Replacements in a minibinder against a cytosolic protein from Bacilli

The target is a cytosolic protein from Bacilli, or possibly one domain of it.

Target sequence: MANRFVYYVDPTDHFNFKKADVSFKWFPGFSKEQKQKSIKELHQQFLNLNITDKLLEVSSKSEKSIGVKASAFNLKISTVKGHHLSVEQIFQSSKVYKKAGNQNYLLEEGYNSKEMKQKLREIDKDDYMIKYSSFHQDFPLEPKTLFYNWIYINALNQNEEVAKEILKYEAFTDIEFNPKRSFNCQAEACAIYVSLVKQKNLDEALKNIQTFESIVY

Starting binder sequence: QIESDLQSEETVVREVREAIRRQGRGSEDSREAPALLRALLEEGNQGAMFRLAALLEKMRRAQ

The two are predicted to dock like this:
């Protein structure tokens, strides 16, 4: 048995985003097939709660094309100079350490997100983060999910066709997210996005990071 | 220094002006860009920077 969160939007409570802690049968293994078995169990247990049947797995392991396209490894941020960078690349390269400083060079040198994570893991051994810095702006470390959700939701909003498909759903999972090991979850970001759109708060929330924090947190 | 030219205000202004020059002022996209630029520069609307980047890509592909 494993536990994962399901992040959802509650239309009976002003479209607020919520989460459910769901216990389900886990299928061990790294293959897409084994992950999809675990996803099916997670989804079935959430469906048994009778909250909504509009449920999407957002990860590279999703059976649905839209769930794969919305993964942080595949969802891209376009820059004014025409660069296309994944949410994951932006997130990892935005870390600023006390000793090692900013990590923006990782974008300039063309590292993929896996390579970035390897380099940053070595830095993490003898250093600590002091902020995020990206797009000529600094971002705080707290709330721990703030910067990731800001970046992801802006990326989703840039990608109108993906966003349109995401808005057909009311609940989201990410089988790769373990809340015991990490804080940042693309499924949570998707639920927040849907909540903001349904509440007609998206444009206001995206004006700046301070307004985003006050509306979402 | 590393991302200095990616989305600084100076870079945004330069890229918007260049895209309008290439596409012409009559297009719908070239008319939307000044409003987003005002939102960014005059109102401090940080989300407008991301929307401008998407709009610029659309304008470049139309050429």
């Amino acid at each position: 048995m494993a536990n994962r969160f399901v992040y959802y939007v509650d239309p009976t409570d002003h479209f607020n985003f919520k989460k459910a802690d769901v216990s389900f049968k886990w299928f061990p293994g790294f293959s897409k097939e084994q992950k999809q078995k675990s996803i099916k169990e997670l989804h079935q247990q959430f469906l048994n709660l009778n909250i909504t049947d509009k449920l999407l797995e957002v990860s590279s392991k999703s059976e649905k094309s839209i769930g794969v396209k919305a993964s942080a490894f595949n969802l891209k941020i376009s820059t004014v100079k025409g660069h296309h960078l994944s949410v994951e690349q932006i997130f990892q390269s935005s870390k600023v350490y006390k000793k090692a400083g900013n990590q923006n060079y990782l974008l300039e040198e063309g590292y993929n997100s896996k390579e970035m994570k390897q380099k940053l893991r070595e830095i993490d051994k003898d250093d600590y983060m002091i902020k995020y810095s990206s797009f000529h702006q600094d971002f705080p470390l707290e709330p721990k999910t703030l910067f990731y959700n800001w970046i992801y939701i802006n990326a989703l909003n840039q990608n109108e066709e993906v966003a349109k498909e995401i808005l057909k759903y009311e609940a989201f999972t990410d089988i790769e997210f373990n809340p015991k090991r990490s804080f940042n979850c693309q499924a949570e970001a998707c639920a927040i996005y849907v909540s903001l759109v349904k509440q007609k708060n998206l444009d206001e929330a995206l004006k700046n990071i301070q307004t985003f924090e006050s509306i979402v947190y | 220094q590393i991302e200095s030219d990616l989305q600084s205000e100076e870079t945004v202004v330069r890229e918007v002006r260049e895209a309008i020059r290439r596409q012409g002022r009559g297009s719908e996209d070239s008319r939307e860009a000044p409003a987003l630029l005002r939102a960014l520069l005059e109102e401090g609307n940080q989300g407008a920077m991301f929307r401008l980047a998407a709009l610029l890509e659309k304008m470049r592909r139309a050429q």

All structures and effects described here come from computational assessment of the interface; none was measured.

Round 1. T11M replaces a threonine in the binder's first helix that only grazes target Val80 and Lys81. The modelled interface improves, and the replacement is carried forward. Met11 rests against both residues, probably because its longer, flexible side chain spans a gap that threonine leaves open. Elsewhere, binder Gln46 gains contact with target Lys207, while binder Ala53 loses target Val80.

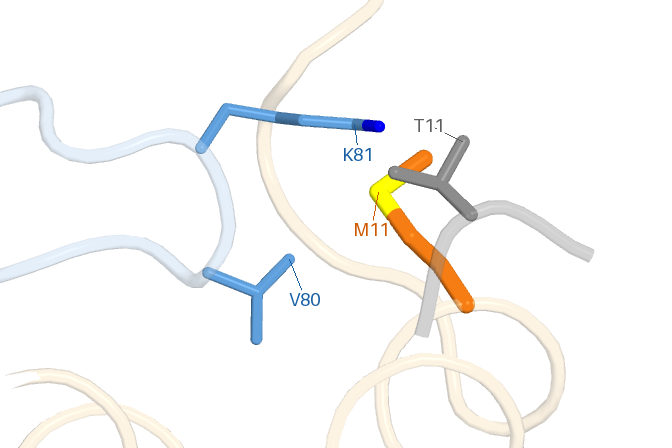
T11M beside target Val80 and Lys81, with the old side chain gray, the new one orange and target residues blue. Only one of the repeated predictions is pictured each time, with dashes for its possible hydrogen bonds; the text goes by what most predictions agree on, which may be fewer bonds.

Round 2. L6H alters the binder's N-terminal loop, where Leu6 lies against target Phe135 and makes a backbone hydrogen bond to His136. The variant is a poorer predicted binder than the best design so far and is dropped. The pose shifts, and His6 only brushes target Asn102, Asn104 and His136. A polar ring seems a poor substitute for leucine beside phenylalanine.

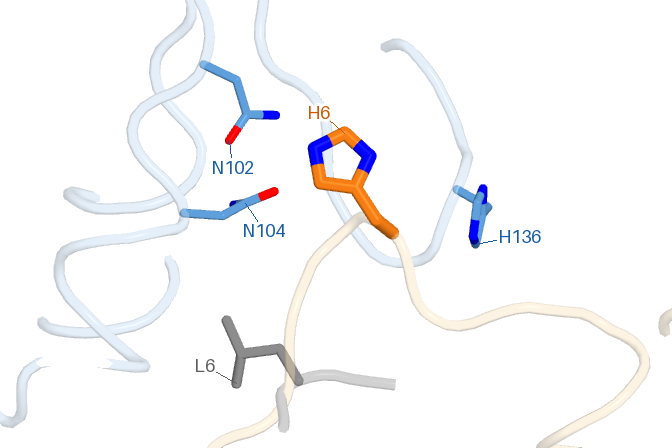
L6H with target Asn102, Asn104 and His136, the old binder superimposed on the new pose.

Round 3. R51L replaces an arginine in the binder's third helix that leans on target Asn157. The change is predicted to be strongly deleterious, so Arg51 stays. The variant cannot be placed reliably, leaving its contacts unknown. Leucine may be ill suited to this polar patch, which also includes target Glu160.

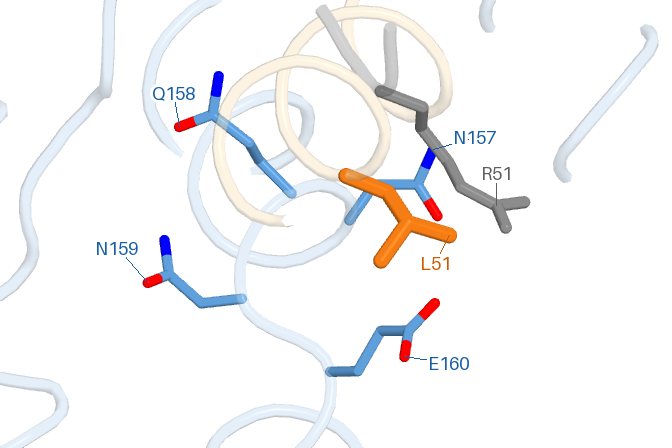
R51L overlaid on the earlier design's pose, with target Asn157, Gln158, Asn159 and Glu160.

Round 4. I2A shortens a binder loop residue that touches target His83, Leu85, Leu107 and Glu108, with a backbone hydrogen bond to the last. The replacement is predicted to be neutral and is not adopted. Ala2 meets target Tyr105 instead, and binder Leu6 picks up target Leu107, which may offset the losses.

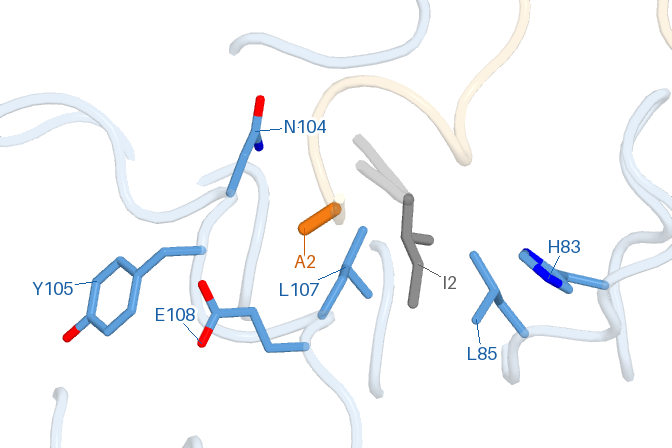
I2A among target His83, Leu85, Tyr105, Leu107 and Glu108.

Round 5. I2L moves the branch point of the same isoleucine, next to target His83, Leu85, Leu107 and Glu108. The modelled interface is essentially as good as before, and Ile2 remains. Leu2 only skims target Asn104, which binder Ser4 now contacts. Together with round 4, this suggests that the isoleucine side chain contributes less than its many neighbors imply.

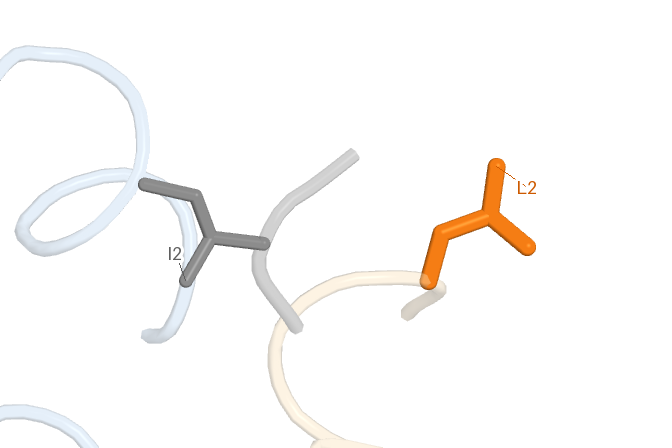
I2L, with the old binder superimposed on the new pose and no target residue near enough to draw.

Round 6. G47E adds a side chain in the binder's third helix, where Gly47 shares a backbone-to-backbone hydrogen bond with target Leu206. This is predicted to be very harmful and is discarded. No dependable pose emerges. The close approach of the two backbones probably leaves little room for a large, charged group.

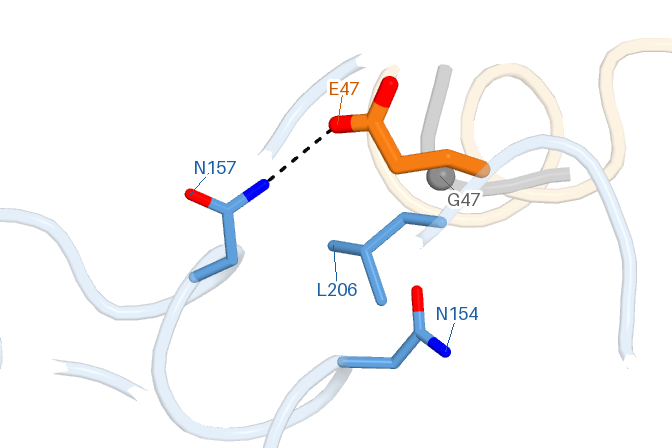
G47E with target Asn154, Asn157 and Leu206.

Round 7. S4W, R51N and L56V come together. Binder Ser4 lightly touches target His136, while binder Arg51 and Leu56 sit against target Asn157 and Val80, respectively. The result is a much poorer predicted binder, and none of the three is kept. Its placement is too uncertain to assign contacts. Losing Arg51 could suffice, given round 3, but the bulky tryptophan and shorter valine may also contribute.

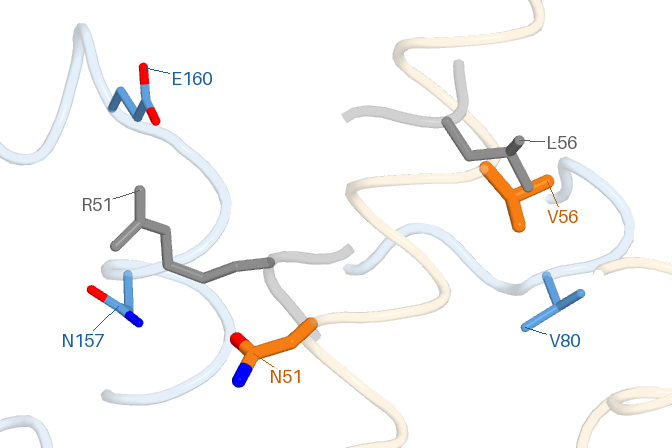
R51N and L56V with target Val80, Asn157 and Glu160.

Round 8. G44E changes the loop before the binder's third helix, where Gly44 makes glancing contact with target Lys207. The modelled interface deteriorates sharply, and glycine is retained. Glu44 likewise only grazes the lysine and forms no salt bridge, while binder Gln46 no longer nestles against it. These small changes do not explain so large an effect; the loop may need a conformation that glycine adopts more easily.

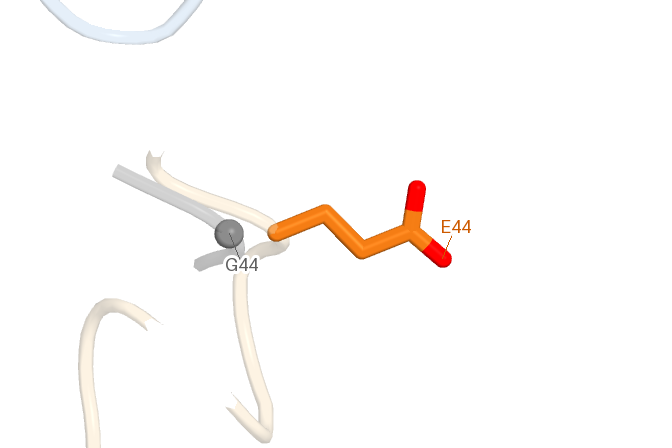
G44E, with no target residue close enough to show.

Round 9. E43K reverses a charge in the binder's second helix, at a glutamate just within reach of target Lys207. The replacement is predicted to be harmless but is not carried forward. Lys43 has no consistent partner on the target, suggesting that charge at this peripheral position matters little.

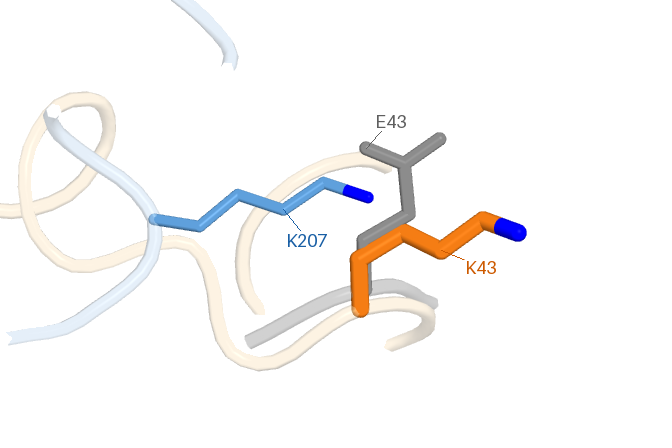
E43K near target Lys207.

Round 10. Q7I replaces a binder loop glutamine lying against target Thr79, Val80 and Phe135. The variant is a poorer predicted binder and is set aside. Ile7 keeps only Phe135. Although binder Asp5 gains a salt bridge to target Lys81, the loop loses hydrogen bonds to target His83, Glu108 and His136. Branching next to the backbone may disturb how this stretch lies along the target.

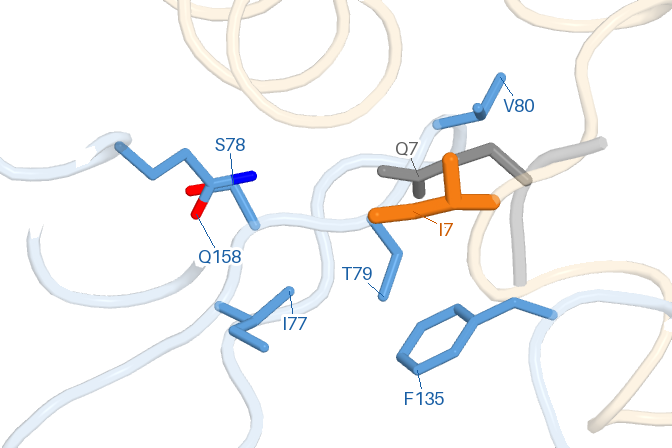
Q7I with target Thr79, Val80, Phe135 and their neighbors.

Round 11. A53L enlarges a residue of the binder's third helix that touches target Thr79. The change is predicted to be deleterious, so Ala53 stays. Leu53 reaches target Val80 as well, but binder Leu6 loses its hydrogen bond to target His136, and binder Glu15 its salt bridge to target Lys81. The added bulk may displace neighboring parts of the binder.

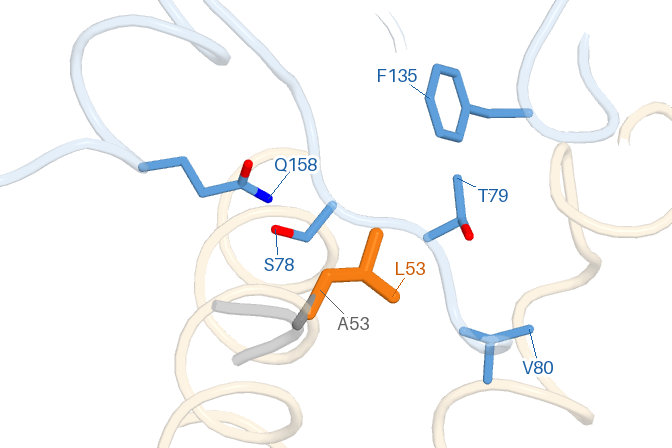
A53L with target Ser78, Thr79, Val80, Phe135 and Gln158.

Round 12. Q1S, E3V and Q7L all alter the binder's N-terminal loop. Gln1 touches target Glu108; Glu3 touches target Asn104 and bonds through its backbone to Glu108; Gln7 meets target Thr79, Val80 and Phe135. The combination is predicted to be beneficial and joins T11M in the best design so far. Ser1 hydrogen-bonds to Glu108, Val3 keeps the earlier interactions and also rests on Glu108, and Leu7 retains Thr79 and Phe135. Binder Met11 and Ala53 lose target Lys81 and Thr79, respectively. Removing a negative charge near Glu108 may help, as may a nonpolar residue 7 that branches farther out than isoleucine, but no single replacement can be credited.

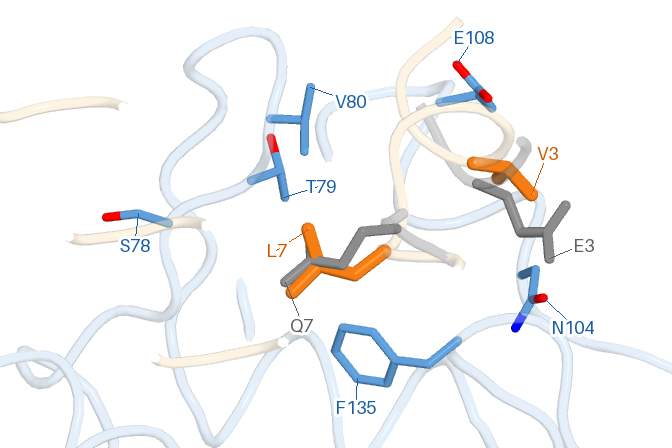
Q7L and E3V with target Thr79, Val80, Asn104, Glu108 and Phe135.

Round 13. V12L lengthens a side chain in the binder's first helix that only brushes target Val80. The modelled interface deteriorates, and Val12 is kept. Leu12 now sits against Val80, as does binder Asp5, and the N-terminal loop gains hydrogen bonds. These added contacts do not account for the outcome.

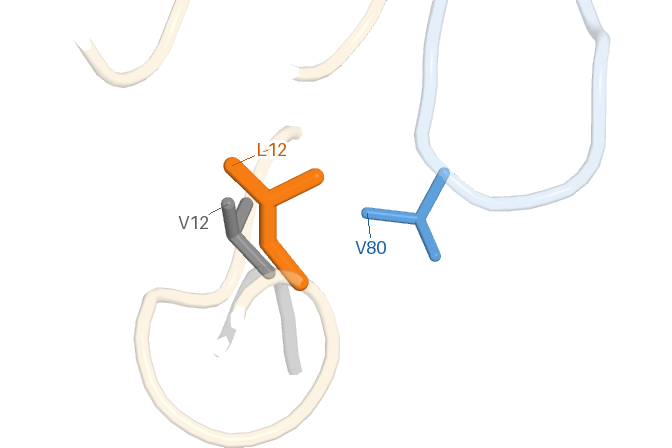
V12L beside target Val80.

Round 14. E9P, N45H and Q46M are tried together. Binder Glu9 has no regular target partner, Asn45 touches target Lys207, and Gln46 hydrogen-bonds to target Gln137 while lying against Trp150 and Lys207. The set is predicted to be harmful and is dropped. Pro9 grazes target Phe135, and His45 bonds to the backbone of target Asp203 while touching Leu206 and Lys207. Met46 keeps a backbone bond to Lys207 but loses the hydrogen bond to Gln137. That loss, or proline's constraint on the first helix, could be responsible; the effects cannot be separated.

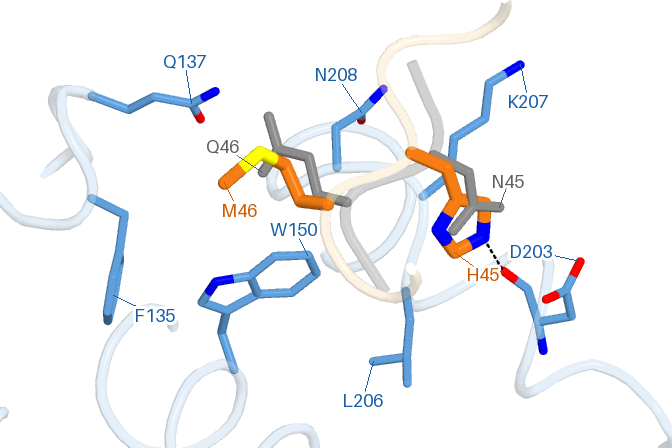
Q46M and N45H with target Gln137, Trp150, Asp203, Leu206 and Lys207.

Round 15. D5Y replaces a binder loop aspartate that hydrogen-bonds to target Thr79, His83 and the backbone of Lys81. This gives a poorer predicted binder, so Asp5 remains. Tyr5 lies against target Val80, Lys81 and His83 but makes none of those bonds. The site appears to prefer a compact polar group to an aromatic ring.

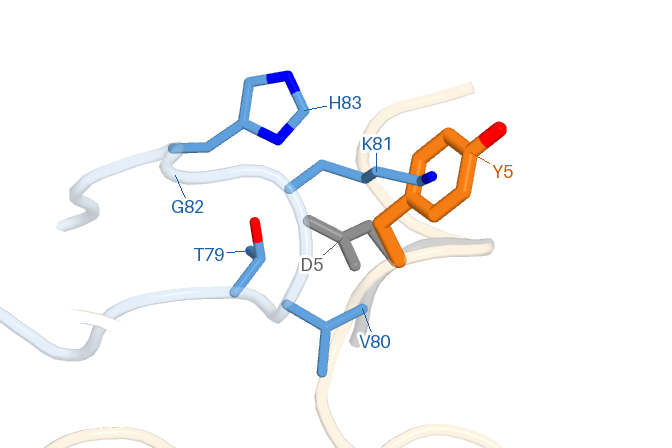
D5Y with target Thr79, Val80, Lys81, Gly82 and His83.

Round 16. V3N changes the binder valine that contacts target Asn104 and Glu108 and bonds through its backbone to the latter. The replacement is predicted to be deleterious and is not kept. Asn3 finds no lasting contact, binder Ile2 loses target His83 and Leu85, and binder Asp5 loses its bond to His83. Since both glutamate and valine can hold this site, asparagine's backbone preferences may matter more than its polarity.

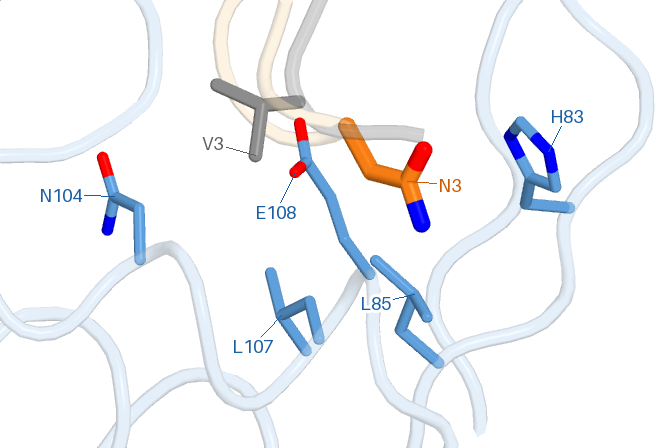
V3N with target His83, Leu85, Asn104, Leu107 and Glu108.

Round 17. R60F replaces an arginine in the binder's third helix that hydrogen-bonds to the backbone of target Val80. The modelled interface deteriorates greatly, and Arg60 stays. Phe60 makes no persistent target contact, and binder Arg51 loses its salt bridge to target Glu160. A phenyl ring cannot donate the hydrogen bond, so this end of the helix probably loses an anchor.

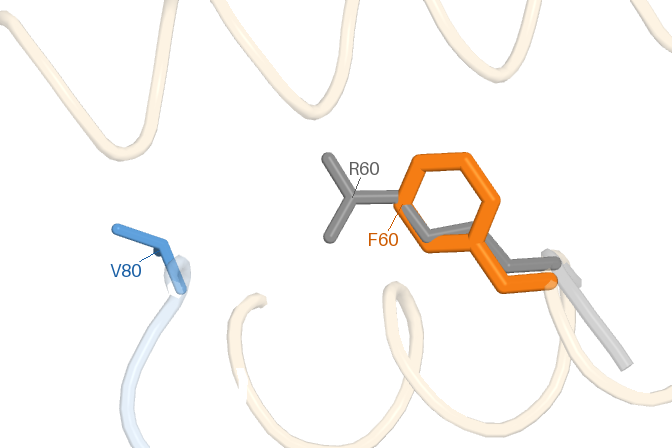
R60F near target Val80.

The best design overall is that of round 12, carrying Q1S, E3V, Q7L and T11M. It is a far better predicted binder than the start, and its interface is modelled with confidence.

Final binder sequence: SIVSDLLSEEMVVREVREAIRRQGRGSEDSREAPALLRALLEEGNQGAMFRLAALLEKMRRAQ

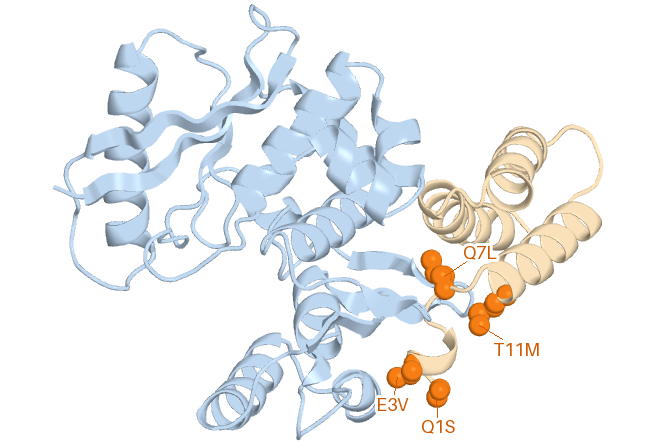
The final complex, with the target pale blue, the binder pale orange and side chains that differ from the start as orange spheres.

The predictions favor a binder that covers target Thr79, Val80 and Phe135 with nonpolar side chains, here binder Leu6, Leu7, Met11, Phe50 and Leu56. In the N-terminal loop, they favor Asp5 for its hydrogen bonds around target Thr79 and His83. Binder Ser1 and Val3 suit the area around target Glu108, although their gain over the starting residues is seen only together with Leu7.

Along the binder's third helix, the predictions favor glycine at 47, where the backbones meet, and long, positive side chains at 51 and 60, reaching target Glu160 and the Val80 backbone. Gly44 in the preceding loop is also preferred. Binder Gln46 and Glu57 supply further hydrogen bonds, though neither is tested alone, while positions 2 and 43 tolerate the replacements tried.

The changes most disfavored are glutamate at binder position 44 or 47 and loss of Arg51 or Arg60. The predictions also go against asparagine at 3, tyrosine at 5, histidine at 6, isoleucine at 7 and leucine at 12 or 53, even though those two leucines add contact with target Val80.